Substitutions in an antibody Fv against the toxin ChpB

The binder covers a patch of the betaproteobacterial toxin ChpB made up of a glycine-rich loop, the strands flanking it and part of a nearby helix. All structures and binding outcomes here are inferred by computation, and none has been measured.

The target sequence is: MVGRHTSFDRGDIVRVSLNPVQGKELQGDMRPALVLSTRPFNQLGTALIAPITQGGSLARFAGFAVSLMGSGTETQGVVLVNAVRTLDLAARHAKKIEVAPDFVVEEALAKLRTIVD

The starting Fv is: VH: DVQLQESGPSLVKPSQTLSLTCSVTGDEDNVKNGSWIRKFPGNRLEYMGFVSKEGEPYYNPSLKSRISITRDTSKNQYYLDLNSVTTEDTATYYCANTSFRYWGQGTLVTVSA VL: DIVLTQSPATLSVTPGNSVSLSCRASQSILKRLHWYQQKSHESPRLLIKYGSERNSGIPSRFSGSGSGTDFTLSINSVETEDFGMYFCQQIYTEVVTFGGGTKLEIK

Binder residues carry the prefix H: for the heavy chain or L: for the light chain, and target residues have none. Numbering runs sequentially along each chain rather than by an antibody convention. Each trial modifies the best design so far, the incumbent, and is compared with it.

Q: Trial 1 makes H:S52T in CDR-H2, where the serine grazes Gln54 and Gln76. Would you expect this to help the binder engage the target?

A: Yes, it is predicted to help, and the variant becomes the incumbent. Threonine touches the same residues just as lightly. Elsewhere, L:Tyr50 settles against Gly70, while H:Lys53 loses its packing with Glu74 and L:Arg32 its packing with Glu107. The branched side chain may steady CDR-H2, but the contacts offer no clear explanation.

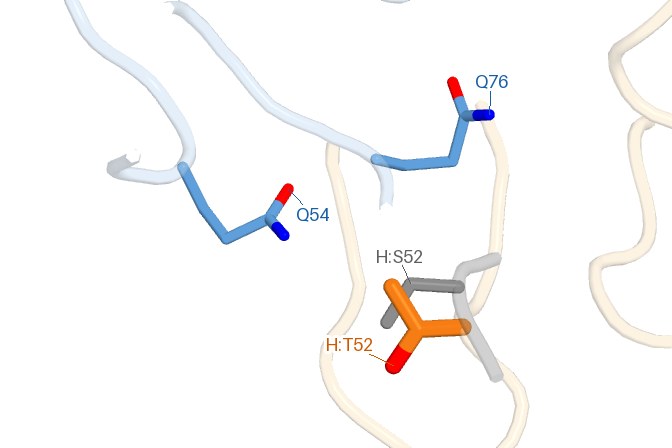
H:S52T beside Gln54 and Gln76, with the old side chain gray, the new one orange and target residues blue. Each close-up shows one of several predicted models, with close polar atoms joined by dashes; some don't hold up in repeat predictions, and the text doesn't count them.

Q: Trial 2 makes H:F50M in CDR-H2, replacing a ring that lies against Met69 and Gln76. Is this expected to increase affinity?

A: No, a decrease is expected, and the incumbent stays. Methionine keeps the contact with Gln76 but loses Met69. H:Thr98 also stops packing against Gln76, although L:Arg32 regains its packing with Glu107. A flexible chain probably spans this part of the target loop less well than a broad, rigid ring.

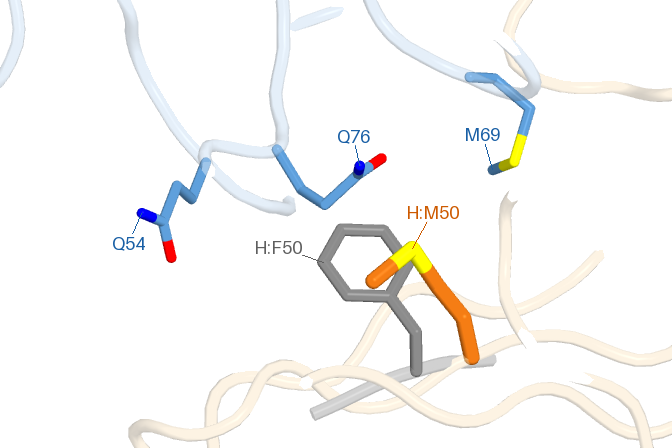
H:F50M with Gln54, Met69 and Gln76.

Q: Trial 3 makes L:R32Y in CDR-L1. The arginine hydrogen-bonds to the Ser67 backbone, rests against Phe103 and forms a salt bridge with Glu107. Is predicted binding gained or reduced?

A: It is greatly reduced in the prediction, so the substitution is dropped. The variant cannot be placed reliably on the target. Tyrosine lacks the positive charge that complements Glu107, and probably cannot link the target's strand and helix as arginine does.

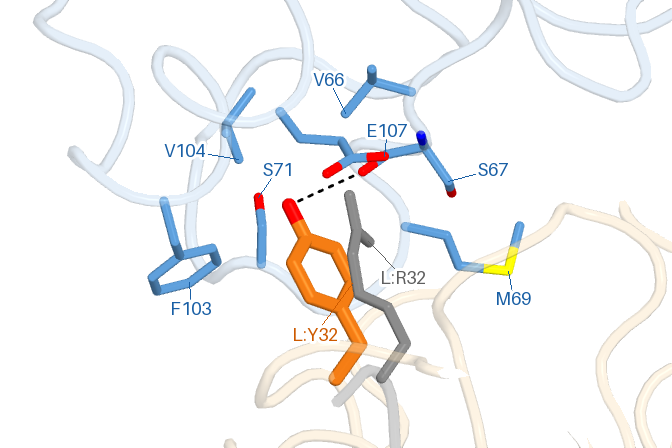
L:R32Y with Ser67, Phe103, Glu107 and their neighbours.

Q: Trial 4 makes H:S99P in CDR-H3, where the serine only brushes Gly70 and Gly72. Does this strengthen the binder's modelled hold?

A: No, modelled binding gets far weaker, and the incumbent stands. No dependable bound arrangement emerges. Proline restricts the backbone and removes its amide hydrogen, so it may distort CDR-H3 and displace the neighbouring H:Thr98 and H:Phe100, which both meet the target loop.

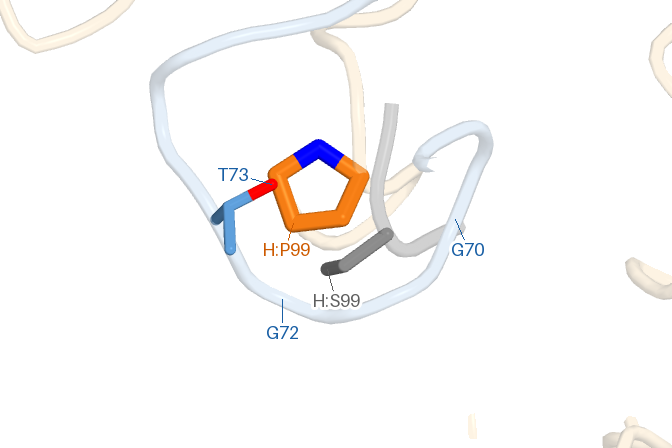
H:S99P beside Gly70, Gly72 and Thr73.

Q: Trial 5 makes H:T98F in CDR-H3. The threonine lies against Gln76 and hydrogen-bonds to it, while its backbone bonds to that of Gly70. In which direction, if any, does predicted binding move?

A: Downward: predicted binding deteriorates sharply, and threonine is kept. Phenylalanine preserves the backbone bond and contacts Leu68, Met69 and Gln76, and L:Arg32 gains packing with Glu107. However, the hydrogen bond to Gln76 disappears, as does the one from H:Asn33 to the Glu74 backbone. The added nonpolar contact apparently cannot repay the loss of these polar interactions.

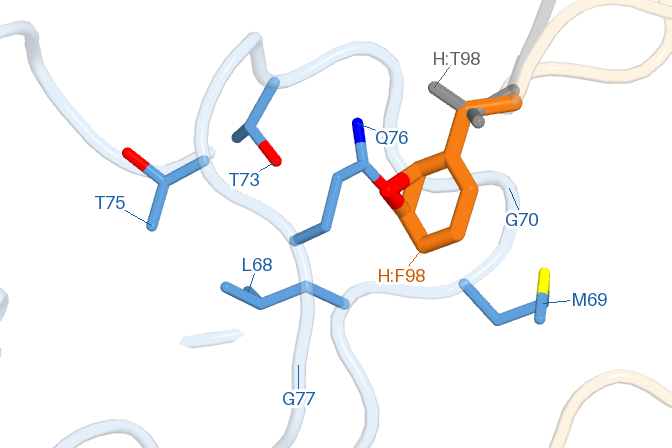
H:T98F among Leu68, Met69, Gly70 and Gln76.

Q: Trial 6 makes H:Y58F in CDR-H2, where the tyrosine has no persistent contact with the target. What outcome is expected relative to the incumbent?

A: Binding is expected to improve, and this variant becomes the incumbent. Phenylalanine just reaches Leu58, while H:Asn33 and H:Thr98 lose packing against Gln76. Removing the hydroxyl may suit the nearby leucine, though so faint a contact hardly explains the result.

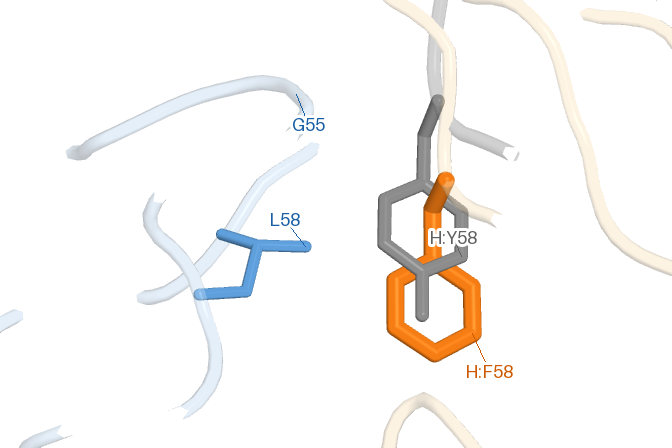
H:Y58F near Gly55 and Leu58.

Q: Trial 7 makes H:N33A in CDR-H1, where the asparagine hydrogen-bonds to the Glu74 backbone. Would you expect this to help engagement?

A: No, it is predicted to hinder engagement and is not carried forward. Alanine loses the bond and only skims Gln76. The likely cost is that a methyl group cannot partner the polar backbone of the target loop.

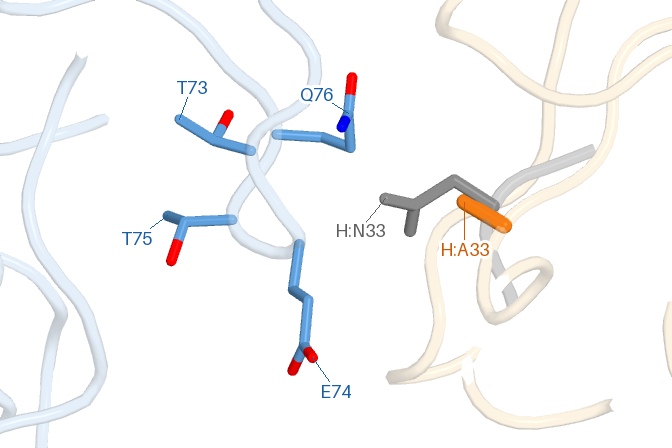
H:N33A beside Thr73, Glu74, Thr75 and Gln76.

Q: Trial 8 combines L:Y92L and L:E94D in CDR-L3. The tyrosine grazes Ser67 and Lys111, while the glutamate lies against Leu58 and Val78 and hydrogen-bonds to Ser67. Is the pair expected to increase affinity?

A: No, little change is expected, and the incumbent remains. Leucine still brushes Ser67, and the shorter aspartate keeps the hydrogen bond but gives up Leu58 and Val78. That packing may be dispensable, or the substitutions may offset each other.

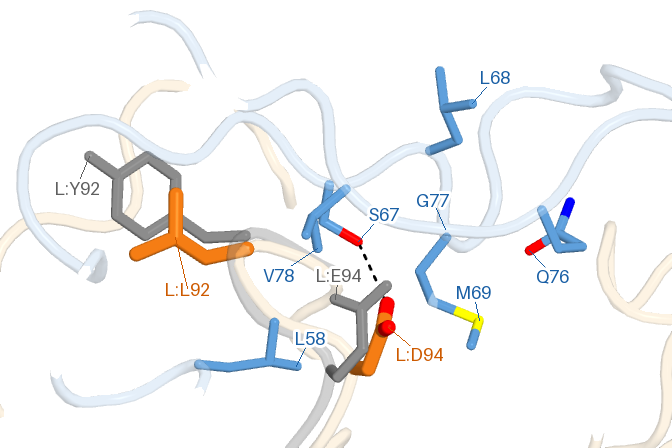
L:Y92L and L:E94D with Leu58, Ser67, Met69 and Val78.

Q: Trial 9 applies L:R32Y to the incumbent that now carries H:Y58F. The arginine still engages the Ser67 backbone, Phe103 and Glu107. Is predicted binding gained or reduced in this setting?

A: Predicted binding is again much reduced, and arginine stays. As before, the binder finds no convincing position on the target. The heavy-chain change seems to do nothing to relieve its dependence on this arginine.

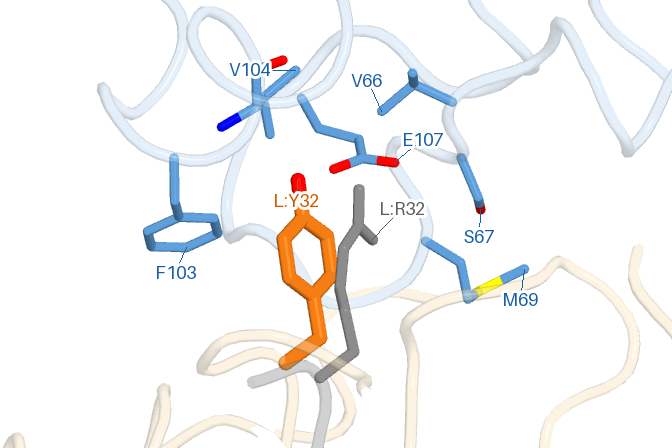
L:R32Y with Val66, Ser67, Phe103 and Glu107.

Q: Trial 10 makes H:N33S, putting serine in place of the CDR-H1 asparagine that bonds to the Glu74 backbone. Does this strengthen the modelled hold?

A: No, modelled binding gets weaker, so the incumbent is unchanged. Like alanine, serine loses the backbone bond and makes only glancing contact with Gln76. The bond from L:Glu94 to Ser67 also goes. Taken together, the alanine and serine variants suggest that polarity alone is insufficient and that the reach of the asparagine amide matters.

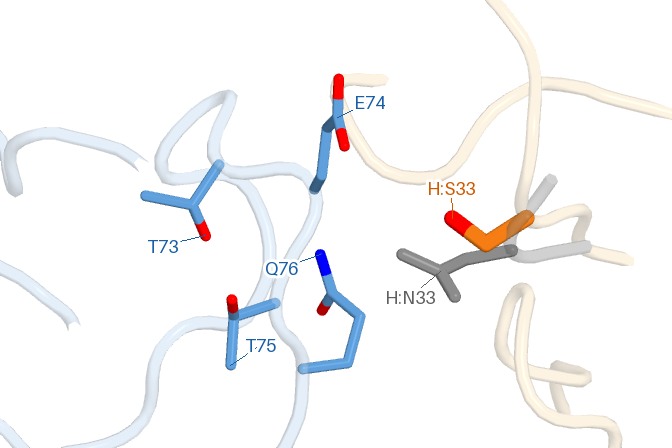
H:N33S alongside the target loop from Thr73 to Gln76.

Q: Trial 11 pairs L:R32Y with L:I91L. The arginine spans Ser67, Phe103 and Glu107, and the CDR-L3 isoleucine sits against Met69 and Gly70. Which way, if any, does predicted binding shift?

A: The prediction moves steeply downward, and neither substitution is kept. Tyrosine retains only Phe103. Leucine contacts Met69 and makes a backbone hydrogen bond to Ser67, but leaves Gly70. H:Asn33 and H:Thr98 gain packing with Gln76, as does L:His34 with Gly70, while L:Glu94 loses its bond to Ser67. Losing the arginine could account for the decline, as it does alone, so the leucine's own effect is unresolved.

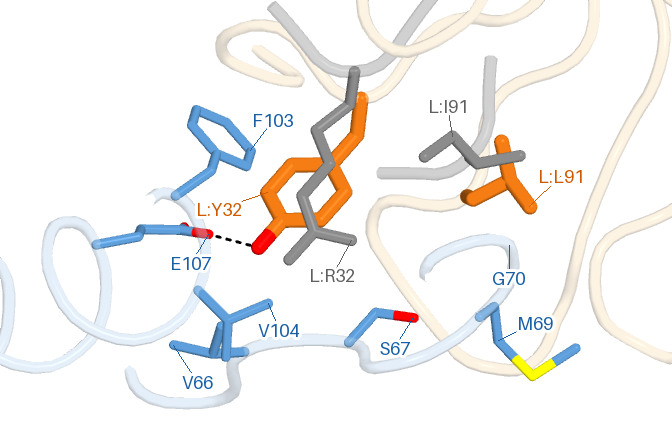
L:R32Y and L:I91L with Ser67, Met69, Gly70, Phe103 and Glu107.

Q: Trial 12 makes H:S99E at the CDR-H3 serine that lightly touches Gly70 and Gly72. How is binding expected to compare with the incumbent's?

A: It is expected to be comparable, and serine is retained. Glutamate rests against Gly72, but H:Glu54 loses its salt bridge with Arg15, and H:Phe100 and L:Tyr50 lose packing with Gly70. Tolerance of this larger, charged residue suggests that proline's penalty comes from backbone restriction rather than size.

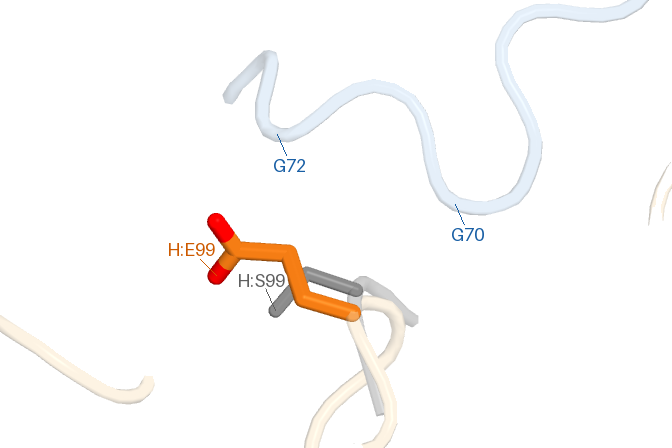
H:S99E beside Gly70 and Gly72.

Q: Trial 13 joins H:E56N with L:R32Y. The CDR-H2 glutamate leans on Gln54, and the arginine meets Ser67, Phe103 and Glu107. Would you expect the pair to help engagement?

A: No, it is predicted to hinder engagement severely, and both are discarded. The modelled complex is too uncertain to give new contacts. Since L:R32Y does the same alone, this trial says little about H:E56N.

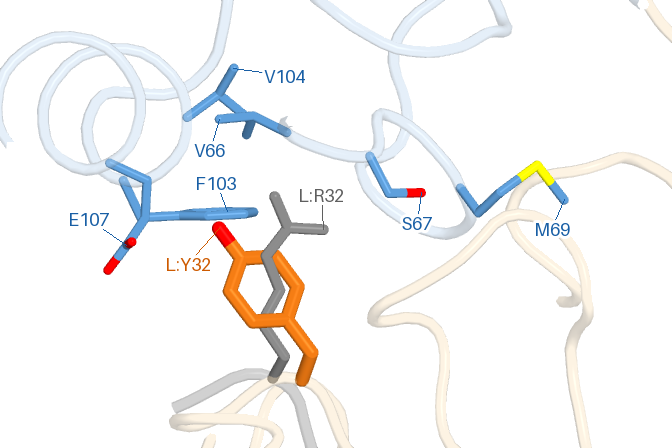
L:R32Y near Ser67, Met69, Phe103 and Glu107.

Q: Trial 14 combines H:F100L in CDR-H3 with L:V96I in CDR-L3. The phenylalanine covers Met69 and Gly70, and the valine also contacts Met69. Is an increase in affinity expected?

A: No, a large decrease is expected, and the incumbent stays. No trustworthy binding geometry is found. Both substitutions preserve hydrophobicity, which suggests that shape matters around Met69, though the effect cannot be assigned to either one.

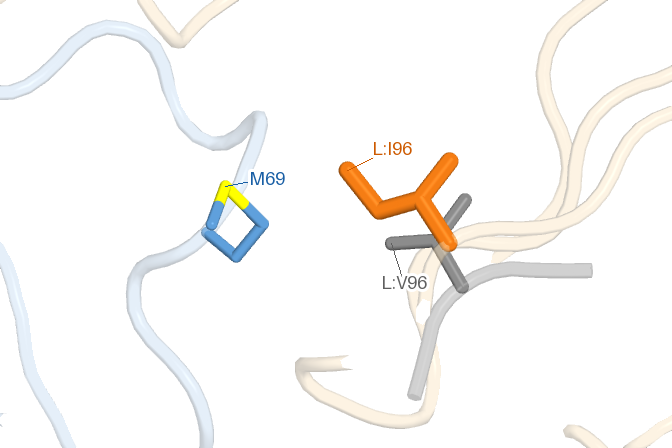
L:V96I next to Met69.

Q: Trial 15 combines L:Y50L with L:Y92L. In CDR-L2, L:Tyr50 hydrogen-bonds to the backbones of Gly70 and Ser71 and lies against both residues and Phe103. In CDR-L3, L:Tyr92 skims Ser67 and Lys111. Is predicted binding gained or reduced?

A: A gain is predicted, and both substitutions enter the incumbent. L:Leu50 keeps only the Phe103 contact, L:Leu92 brushes Ser67, and H:Asn33 gains packing with Gln76. Leucine may suit the nonpolar Phe103 ring, but the contacts do not explain a gain that comes despite lost hydrogen bonds. The neutral result of trial 8, which includes L:Y92L, hints at a role for L:Y50L, yet neither is tested alone.

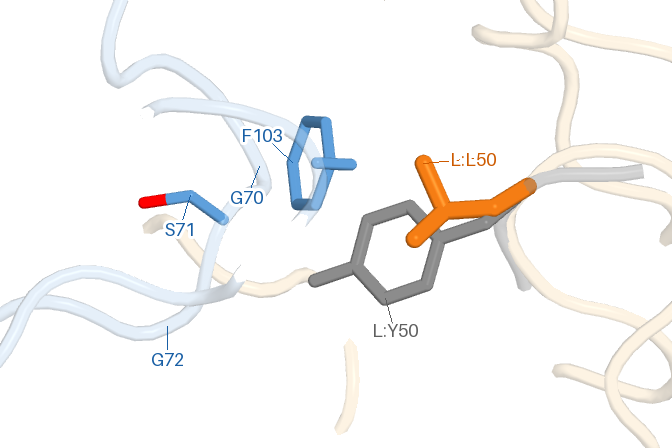
L:Y50L with Gly70, Ser71, Gly72 and Phe103.

The best design overall carries H:S52T, H:Y58F, L:Y50L and L:Y92L. It is predicted to bind far better than the starting Fv, with moderate confidence in the modelled interface.

Its sequence is: VH: DVQLQESGPSLVKPSQTLSLTCSVTGDEDNVKNGSWIRKFPGNRLEYMGFVTKEGEPFYNPSLKSRISITRDTSKNQYYLDLNSVTTEDTATYYCANTSFRYWGQGTLVTVSA VL: DIVLTQSPATLSVTPGNSVSLSCRASQSILKRLHWYQQKSHESPRLLIKLGSERNSGIPSRFSGSGSGTDFTLSINSVETEDFGMYFCQQILTEVVTFGGGTKLEIK

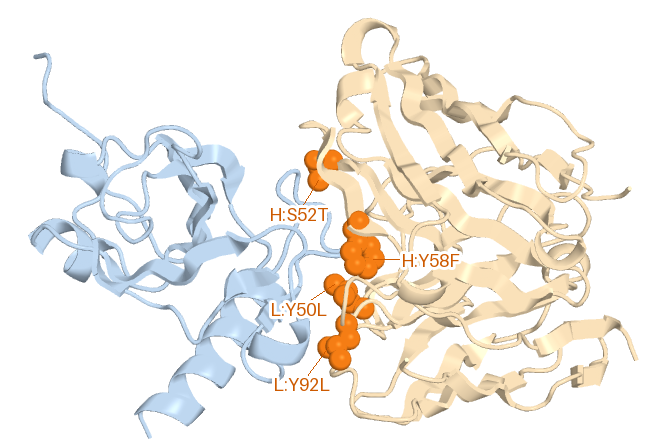
The final complex, with the target pale blue, the binder pale orange and the side chains that differ from the start as orange spheres.

Against this surface, the predictions favor a closely fitted hydrophobic cradle for Met69, built from H:Tyr47, H:Phe50, H:Phe100, L:Ile91 and L:Val96. Around it they favor polar side chains of suitable reach: L:Arg32 for the Ser67 backbone and Glu107, H:Asn33 for the Glu74 backbone, and the compact H:Thr98 for Gln76. In the final model, H:Lys32 and H:Lys53 also form salt bridges with Glu74, though no trial tests them.

The predicted gains come from positions bordering this core, with H:Thr52, H:Phe58 and the pair L:Leu50 and L:Leu92. The predictions disfavor replacing L:Arg32 with tyrosine, shortening H:Asn33, trading H:Phe50 for methionine, putting a bulky ring in place of H:Thr98 or proline in place of H:Ser99, and reshaping the cradle with H:F100L and L:V96I together.